The target was bacterial holo-[acyl-carrier-protein] synthase.

Target sequence: MSNPTDDLGRPVPGIGIDVVDLDSFTESCSREGFIEKVFCKSEIAYCQAKKDPFPSFAGRFAVKEAFYKALGDPDLKAVPWRGIETISEHGQLRVQLSEKLQKKMKGRKIYLSLTHSNYVAAAVVLLLTE

Starting minibinder: GKTPQEVAEEALALEEALLIKLINGGKAKAEANGATYEDTYSSKMSSKEAKKEAKKILKKFVEHLASIPGVDPASIKKAAKKILKKIEEQENQ

Computed backbone of the complex, before any changes:
């Protein structure tokens, strides 16, 4: 299936939601190379600066999954982990995309909500025109 | 095409389904844009803790949705109030 579009060839809104179990995610982080495969250096530096880095890692993992679902591009066979970078500056979050992914946005904007606790991380990504 | 308001309402309904499953420790399934979203929880939280977490997540999500251009904040907050009531009414396990 190609990228969904409306009758005028414009991209349709994307919605992606992901909830990550912290215990399971933390276990995955113990696998050799997992963190470096999934996260950009900036994300690693940010999360490792926290007293407990795993909720922040899980949150960014949830963002990547949610974005992938929201984009819904049938030509992407796997989550392009490091092409989806969460940047945290001055208490605000934004997503920076690789050039390839930015082209797939077709002018839509990203609306992101990220929350985590001791038990779960949850992310919502909306891709909207305008 | 869907308006921002319609997308926000759909996203809120998806979040409700997932939060109810978080409380009940079950498998969550929801649909949007012709796709199926499915999560499975293995939760160690008590029912009281799960409700507290679900409310926290919902409040953050509602704040985000209400800030999106083209979304009526009053409408989203009203819908969220109904979801909060459902969360509180969940049976303890």
């Amino acid at each position: 299936m190609s990228n969904p579009t409306d009758d005028l060839g414009r991209p349709v809104p994307g919605i992606g939601i992901d909830v990550v179990d912290l215990d399971s995610f933390t276990e995955s982080c113990s696998r050799e190379g997992f963190i470096e495969k999934v996260f950009c250096k900036s994300e690693i530096a940010y999360c490792q600066a926290k007293k407990d880095p795993f909720p922040s890692f899980a949150g960014r993992f949830a963002v990547k999954e949610a974005f992938y679902k929201a984009l819904g591009d049938p030509d992407l066979k796997a989550v392009p982990w490091r092409g989806i970078e969460t940047i945290s500056e001055h208490g605000q979050l934004r997503v920076q995309l690789s050039e390839k992914l930015q082209k797939k946005m077709k002018g839509r904007k990203i609306y992101l909500s990220l929350t985590h606790s001791n038990y779960v991380a949850a992310a919502v990504v909306l891709l909207l025109t305008e | 095409g869907k308006t921002p308001q319609e997308v926000a309402e759909e996203a809120l309904a998806l979040e409700e389904a997932l939060l109810i499953k978080l409380i009940n420790g079950g498998k969550a399934k929801a649909e949007a844009n012709g796709a199926t979203y499915e999560d499975t929880y293995s939760s160690k939280m008590s029912s009281k803790e799960a409700k507290k977490e679900a409310k926290k997540i919902l409040k953050k999500f509602v704040e985000h949705l209400a800030s999106i251009p083209g979304v009526d904040p009053a409408s989203i907050k009203k819908a969220a109030k109904k979801i909060l009531k459902k969360i509180e009414e969940q049976e303890n396990q």

All structures and binding changes here were computed, not measured in the lab.

The first step combined A11->F, Y41->G and S42->H in the binder. A11 had rested against target I15 and Y41 against target V19, while S42 grazed target D21. The variant underperformed the starting design in silico and could not be placed reliably on the target. Crowding at 11 or losing the ring at 41 may have contributed.

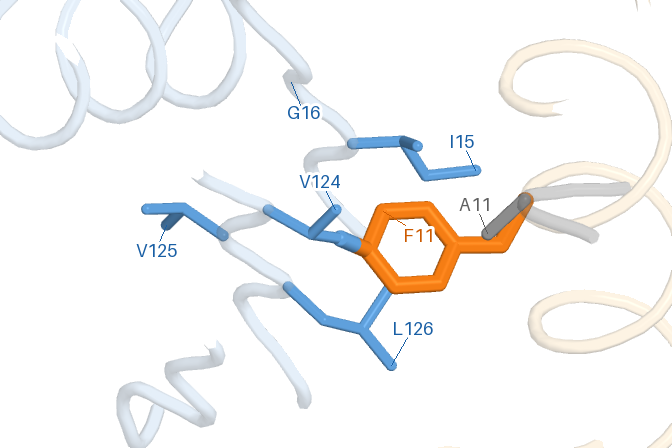
A11->F near target I15, V124 and L126, with the old side chain gray, the new one orange and target residues blue. In every panel, a dashed line is a polar contact in that particular model; the text follows the consensus of the predictions, so the two can differ.

Next came K2->L, K44->R and K60->R, again on the starting design. K2 had brushed target P13, K44 formed a salt bridge with target D23, and K60 lay against target T115. The set was computed to be unfavorable. No dependable complex emerged, so the cause stayed unclear, especially as both arginines preserved the charge.

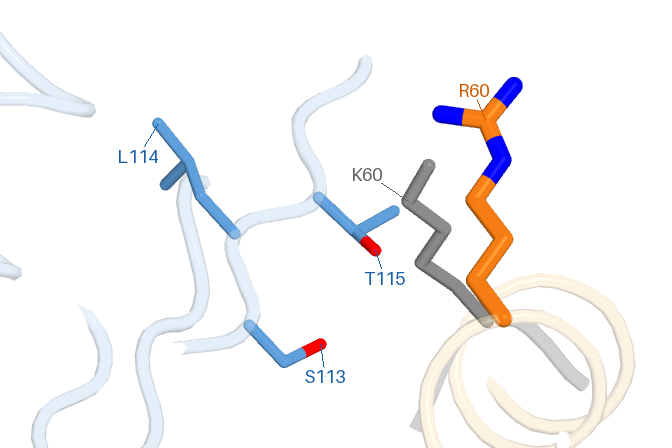
K60->R beside target S113, L114 and T115.

The third step made A35->K, Y41->F and H64->L. A35 had no lasting contact, Y41 touched target V19, and H64, on the second helix, covered target Y111, L112 and S113, hydrogen bonding to the L112 backbone. This variant was predicted to bind far more tightly and became the best design so far. L64 covered the same residues without the hydrogen bond, F41 skimmed target V19 and D21, and K35 made no stable contact. Leucine plausibly suited this largely nonpolar patch better than a polar histidine, though its share of the gain was not isolated.

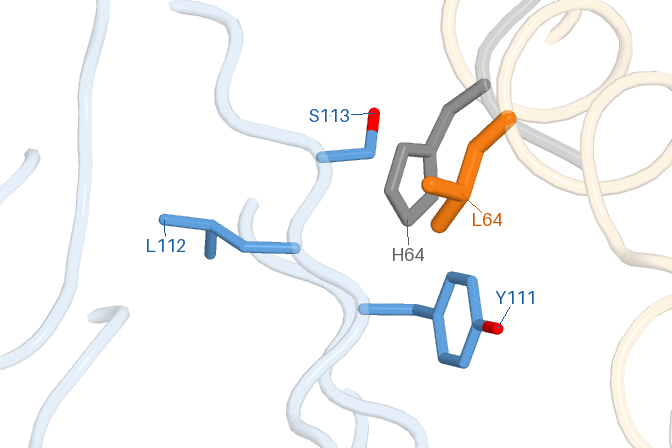
H64->L with target Y111, L112 and S113.

Onto that design went E15->Y, K44->R and L64->M. E15, on the first helix, had leaned on target I17, K44 just reached target D23, and L64 lay along target Y111 to S113. The result was inferior by the score and was dropped. Y15 added target V124, R44 paired with target D23 and touched Y119, and M64 extended to target V124 and L126. These richer contacts did not explain the decline.

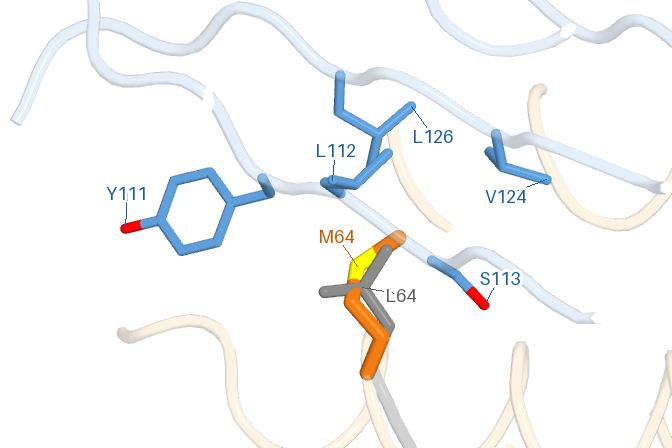
L64->M among target Y111, S113, V124 and L126.

T40->S then changed a loop residue with no consistent target partner. Predicted binding was essentially unchanged, so threonine stayed. S40 grazed target D21 and binder K44 formed its salt bridge with target D23, suggesting that neither contact counted for much.

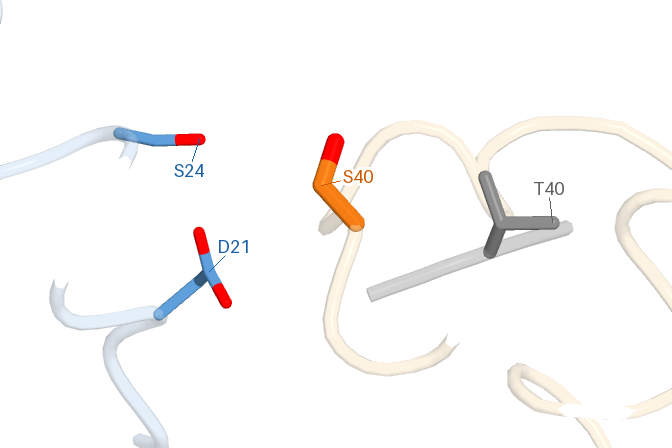
T40->S near target D21 and S24, with the old binder overlaid on the new pose.

The following step paired E10->A with L64->Y. E10 had lain against target I15, and L64 against target Y111 to S113. The pair was predicted to diminish binding sharply, and no trustworthy pose was found. Tyrosine may have been too bulky and polar for the site, or alanine too short to cover target I15.

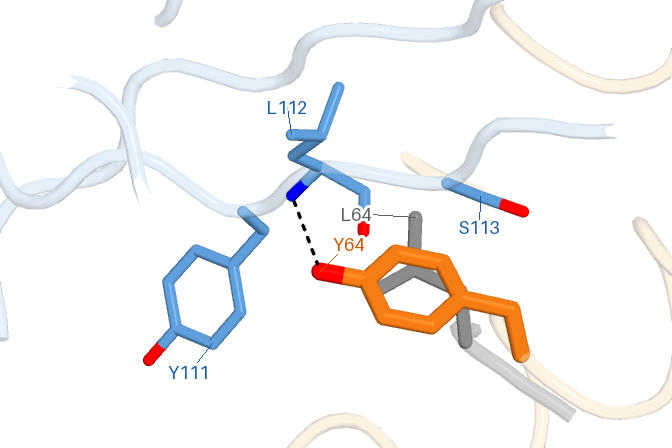
L64->Y beside target Y111, L112 and S113.

E15->D and T36->K were tried together. E15 had contacted target I17, whereas loop residue T36 had no regular partner. The variant outperformed the best design so far in silico, and both mutations were carried forward. D15 only brushed target I17 and K36 stayed uninvolved, but binder F61 gained target I17 and binder M45 gained target V120. Binder K56 traded contact with target T115 for a hydrogen bond to the target H116 backbone. Shortening residue 15 perhaps let nonpolar groups settle closer, although T36->K could also have helped.

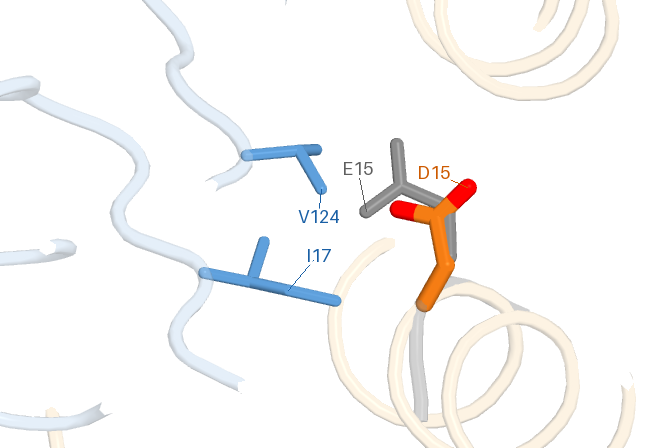
E15->D with target I17 and V124.

I57->R and P69->T followed. I57, on the second helix, had sat on target A122, and loop residue P69 on target Y111. This was computed to be strongly unfavorable, with no reliable placement. Forcing a long, charged side chain into a nonpolar site was a likely cost, and losing the proline's contact may have added to it.

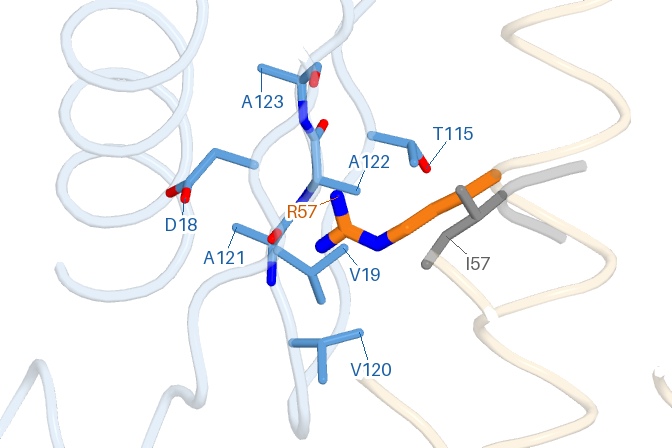
I57->R overlaid on the earlier pose, near target V19, T115, V120 and A122.

The ninth step made K44->Y, E53->A and L64->M. K44 had grazed target D23, E53 hydrogen bonded to target S117 while touching Y119 and V120, and L64 now reached target V124 as well as Y111 to S113. The variant was about level by the score and was not kept. Y44 and A53 made only glancing contacts, while M64 added target L126 and binder F61 gained a backbone hydrogen bond to target S113. Either the E53 hydrogen bond was dispensable or gains elsewhere offset its loss.

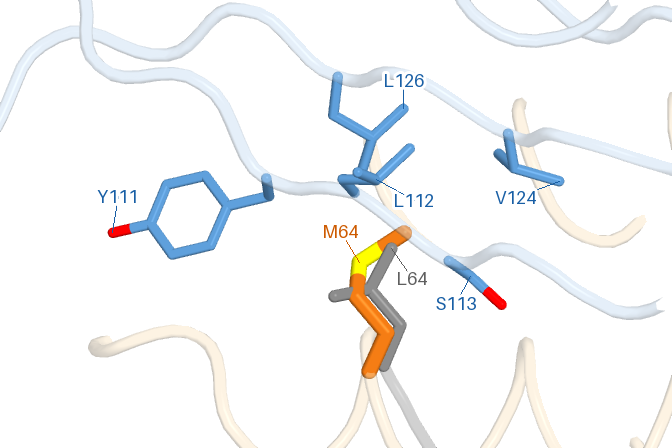
L64->M with target Y111, L112, S113, V124 and L126.

T40->S came up again, now alongside D15 and K36, with T40 still lacking a stable contact. It was computed to be neutral and was left out. S40 found no partner either, as expected of a peripheral position.

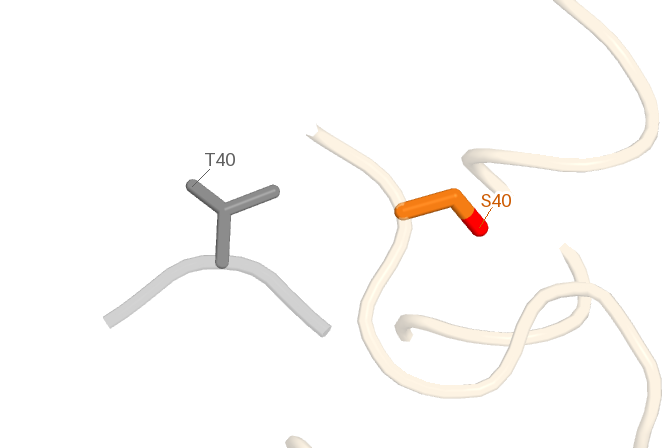
T40->S with the old binder overlaid on the new pose and no target residue close enough to draw.

Then came A11->E, N33->F and F41->Y. A11 had touched target I15, N33 skimmed target P4, V12 and G72, and F41 rested on target V19. The variant was predicted to bind far more weakly, and its position on the target was uncertain. Since the starting design had accommodated Y41, the likelier culprits were a carboxylate beside target I15 or the bulky ring at 33.

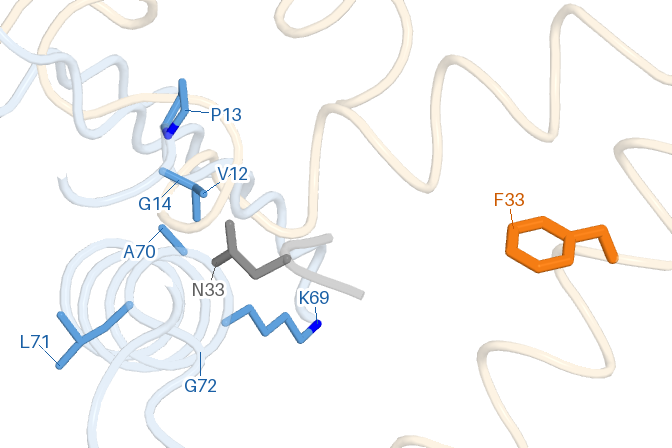
N33->F overlaid on the earlier pose, near target V12, P13, K69 and G72.

E49->P and K60->E both altered the second helix. E49 had lain against target Y119 and hydrogen bonded to it, and K60 had contacted target T115. The pair was far inferior by the score. P49 lost hold of the target, while E60 still touched T115. Proline may also have distorted the helix, since it cannot donate a backbone hydrogen bond, but the charge reversal at 60 could not be ruled out.

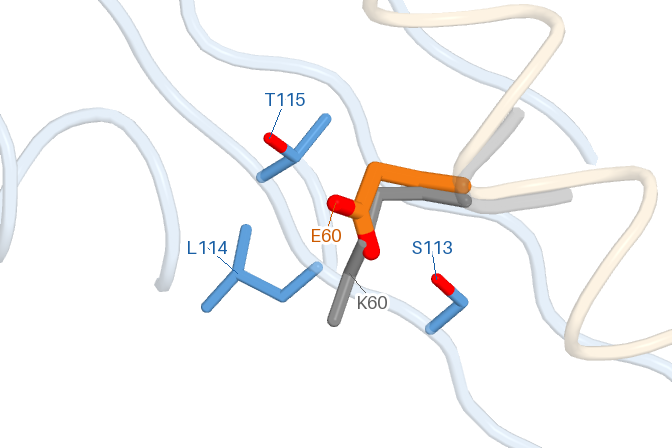
K60->E beside target S113, L114 and T115.

Another step combined E10->K, I57->T and L64->E. E10 had met target I15, I57 target A122, and L64 target Y111 to S113 and V124. The variant underperformed badly in silico, leaving no credible pose to inspect. Making two hydrophobic contact residues polar probably hurt, because burying a carboxylate or hydroxyl without a partner is costly.

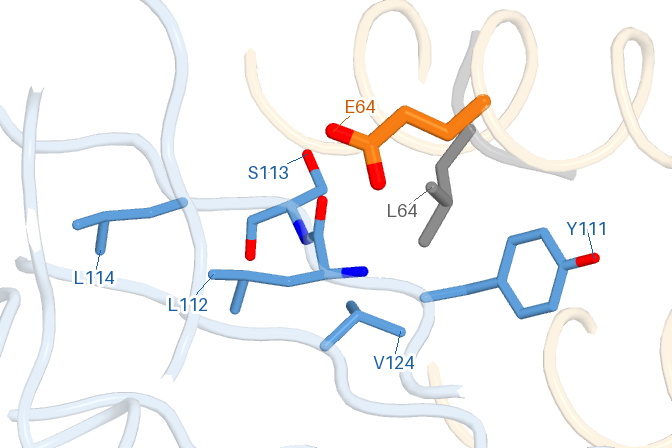
L64->E overlaid on the earlier pose, among target Y111, L112, S113 and V124.

L64->V, made alone, changed the same leucine over target Y111, L112, S113 and V124. It was predicted to diminish binding greatly. V64 kept target Y111 and S113 but lost L112 and V124, so hydrophobicity alone seemed insufficient. Valine is shorter than leucine or methionine, and its beta branching suits a helix less well.

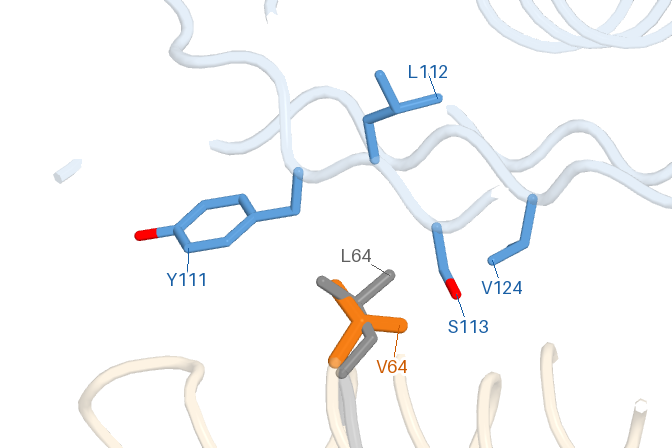
L64->V with target Y111, L112, S113 and V124.

Y37->L replaced a loop tyrosine that had leaned on target K69. Predicted binding hardly moved, and Y37 was retained. L37 had no persistent contact, which implied that the ring had been contributing little by this stage.

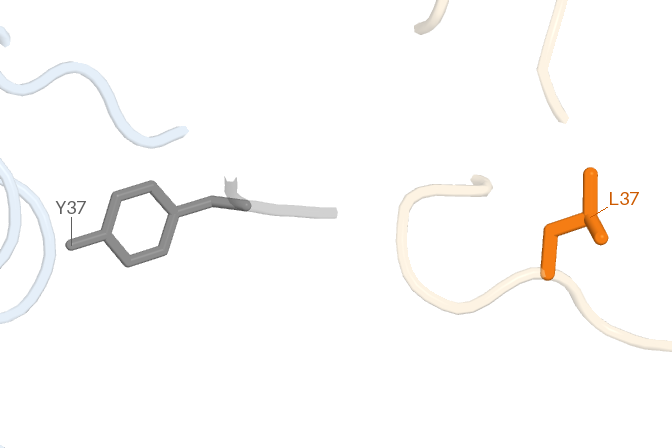
Y37->L with the old binder overlaid on the new pose and no target residue within drawing range.

S42->K, K44->I and E53->Y came next. S42 and K44 had lightly touched target D21 and D23, respectively, and E53 had hydrogen bonded to target S117 while contacting Y119 and V120. The combination was computed to be highly unfavorable. K42 gained a backbone hydrogen bond to target D21 and a salt bridge with target E27, I44 grazed target Y119, and Y53 lay on target S117 and V120 without the hydrogen bond. The A53 variant had lost that bond at no net cost, so tyrosine's bulk or the loop changes were more plausible causes.

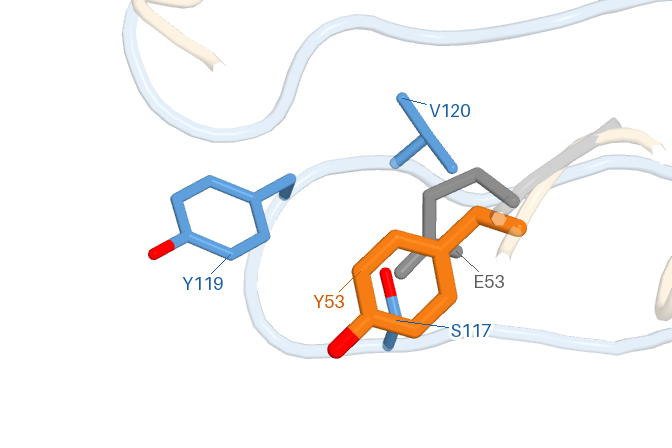
E53->Y beside target S117, Y119 and V120.

D15->S changed the first-helix aspartate that had only just reached target I17. This mutation was predicted to boost binding and was kept. S15 still made only light contact, but binder F61 gained target A122 and A123, while binder A11 lost target I15. A small, uncharged residue probably let the helices seat better on the nonpolar surface, consistent with the earlier tyrosine and aspartate variants.

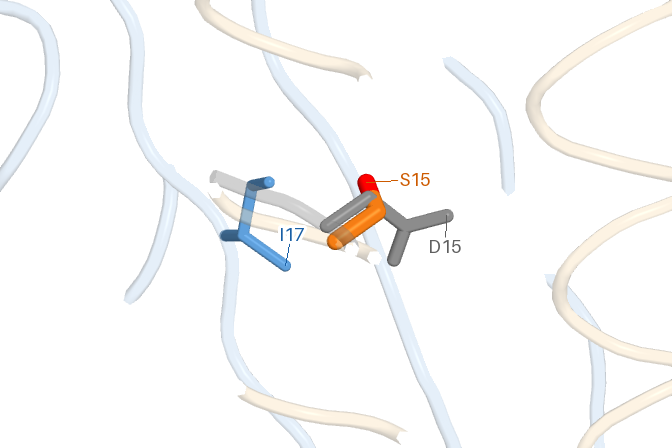
D15->S next to target I17.

The best design overall carried E15->S, A35->K, T36->K, Y41->F and H64->L. It was far superior to the start by the score, and its interface was modelled with confidence.

Final minibinder: GKTPQEVAEEALALSEALLIKLINGGKAKAEANGKKYEDTFSSKMSSKEAKKEAKKILKKFVELLASIPGVDPASIKKAAKKILKKIEEQENQ

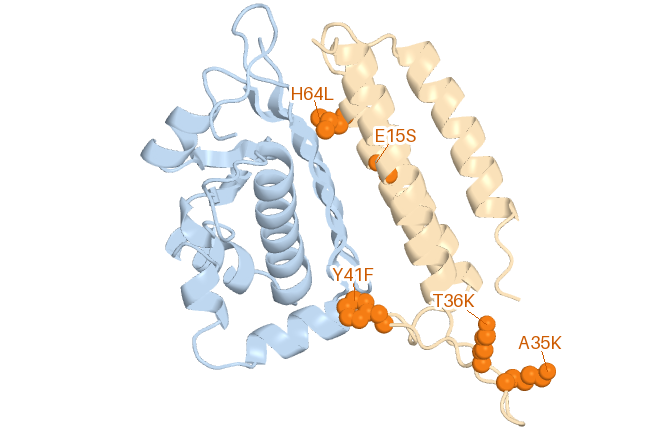
The final complex, with the target pale blue, the binder pale orange and side chains that differ from the start as orange spheres.

Overall, the predictions favored close nonpolar coverage of the target's strands. Binder V7, E10, L14 and L18 covered the stretch from target P13 to V19, binder I57 and F61 covered target A122 to V124, and binder L64, I68 and P69 gathered around target Y111. Binder E49 and E53 added hydrogen bonds to target Y119 and S117, with binder M45 against target Y119 and V120 and binder K60 against target T115.

The clearest preferences, each backed by a single mutation, were leucine over valine at 64 and a small, neutral serine at 15. Loop positions 37 and 40 tolerated the changes tried. On the weaker evidence of combined mutations, the predictions favored keeping 11 small, 57 hydrophobic and 41 aromatic, and avoiding tyrosine or charge at 64, proline at 49, a bulky ring at 53 and an acid at 60. Extra salt bridges from the binder's loop came with no predicted gain.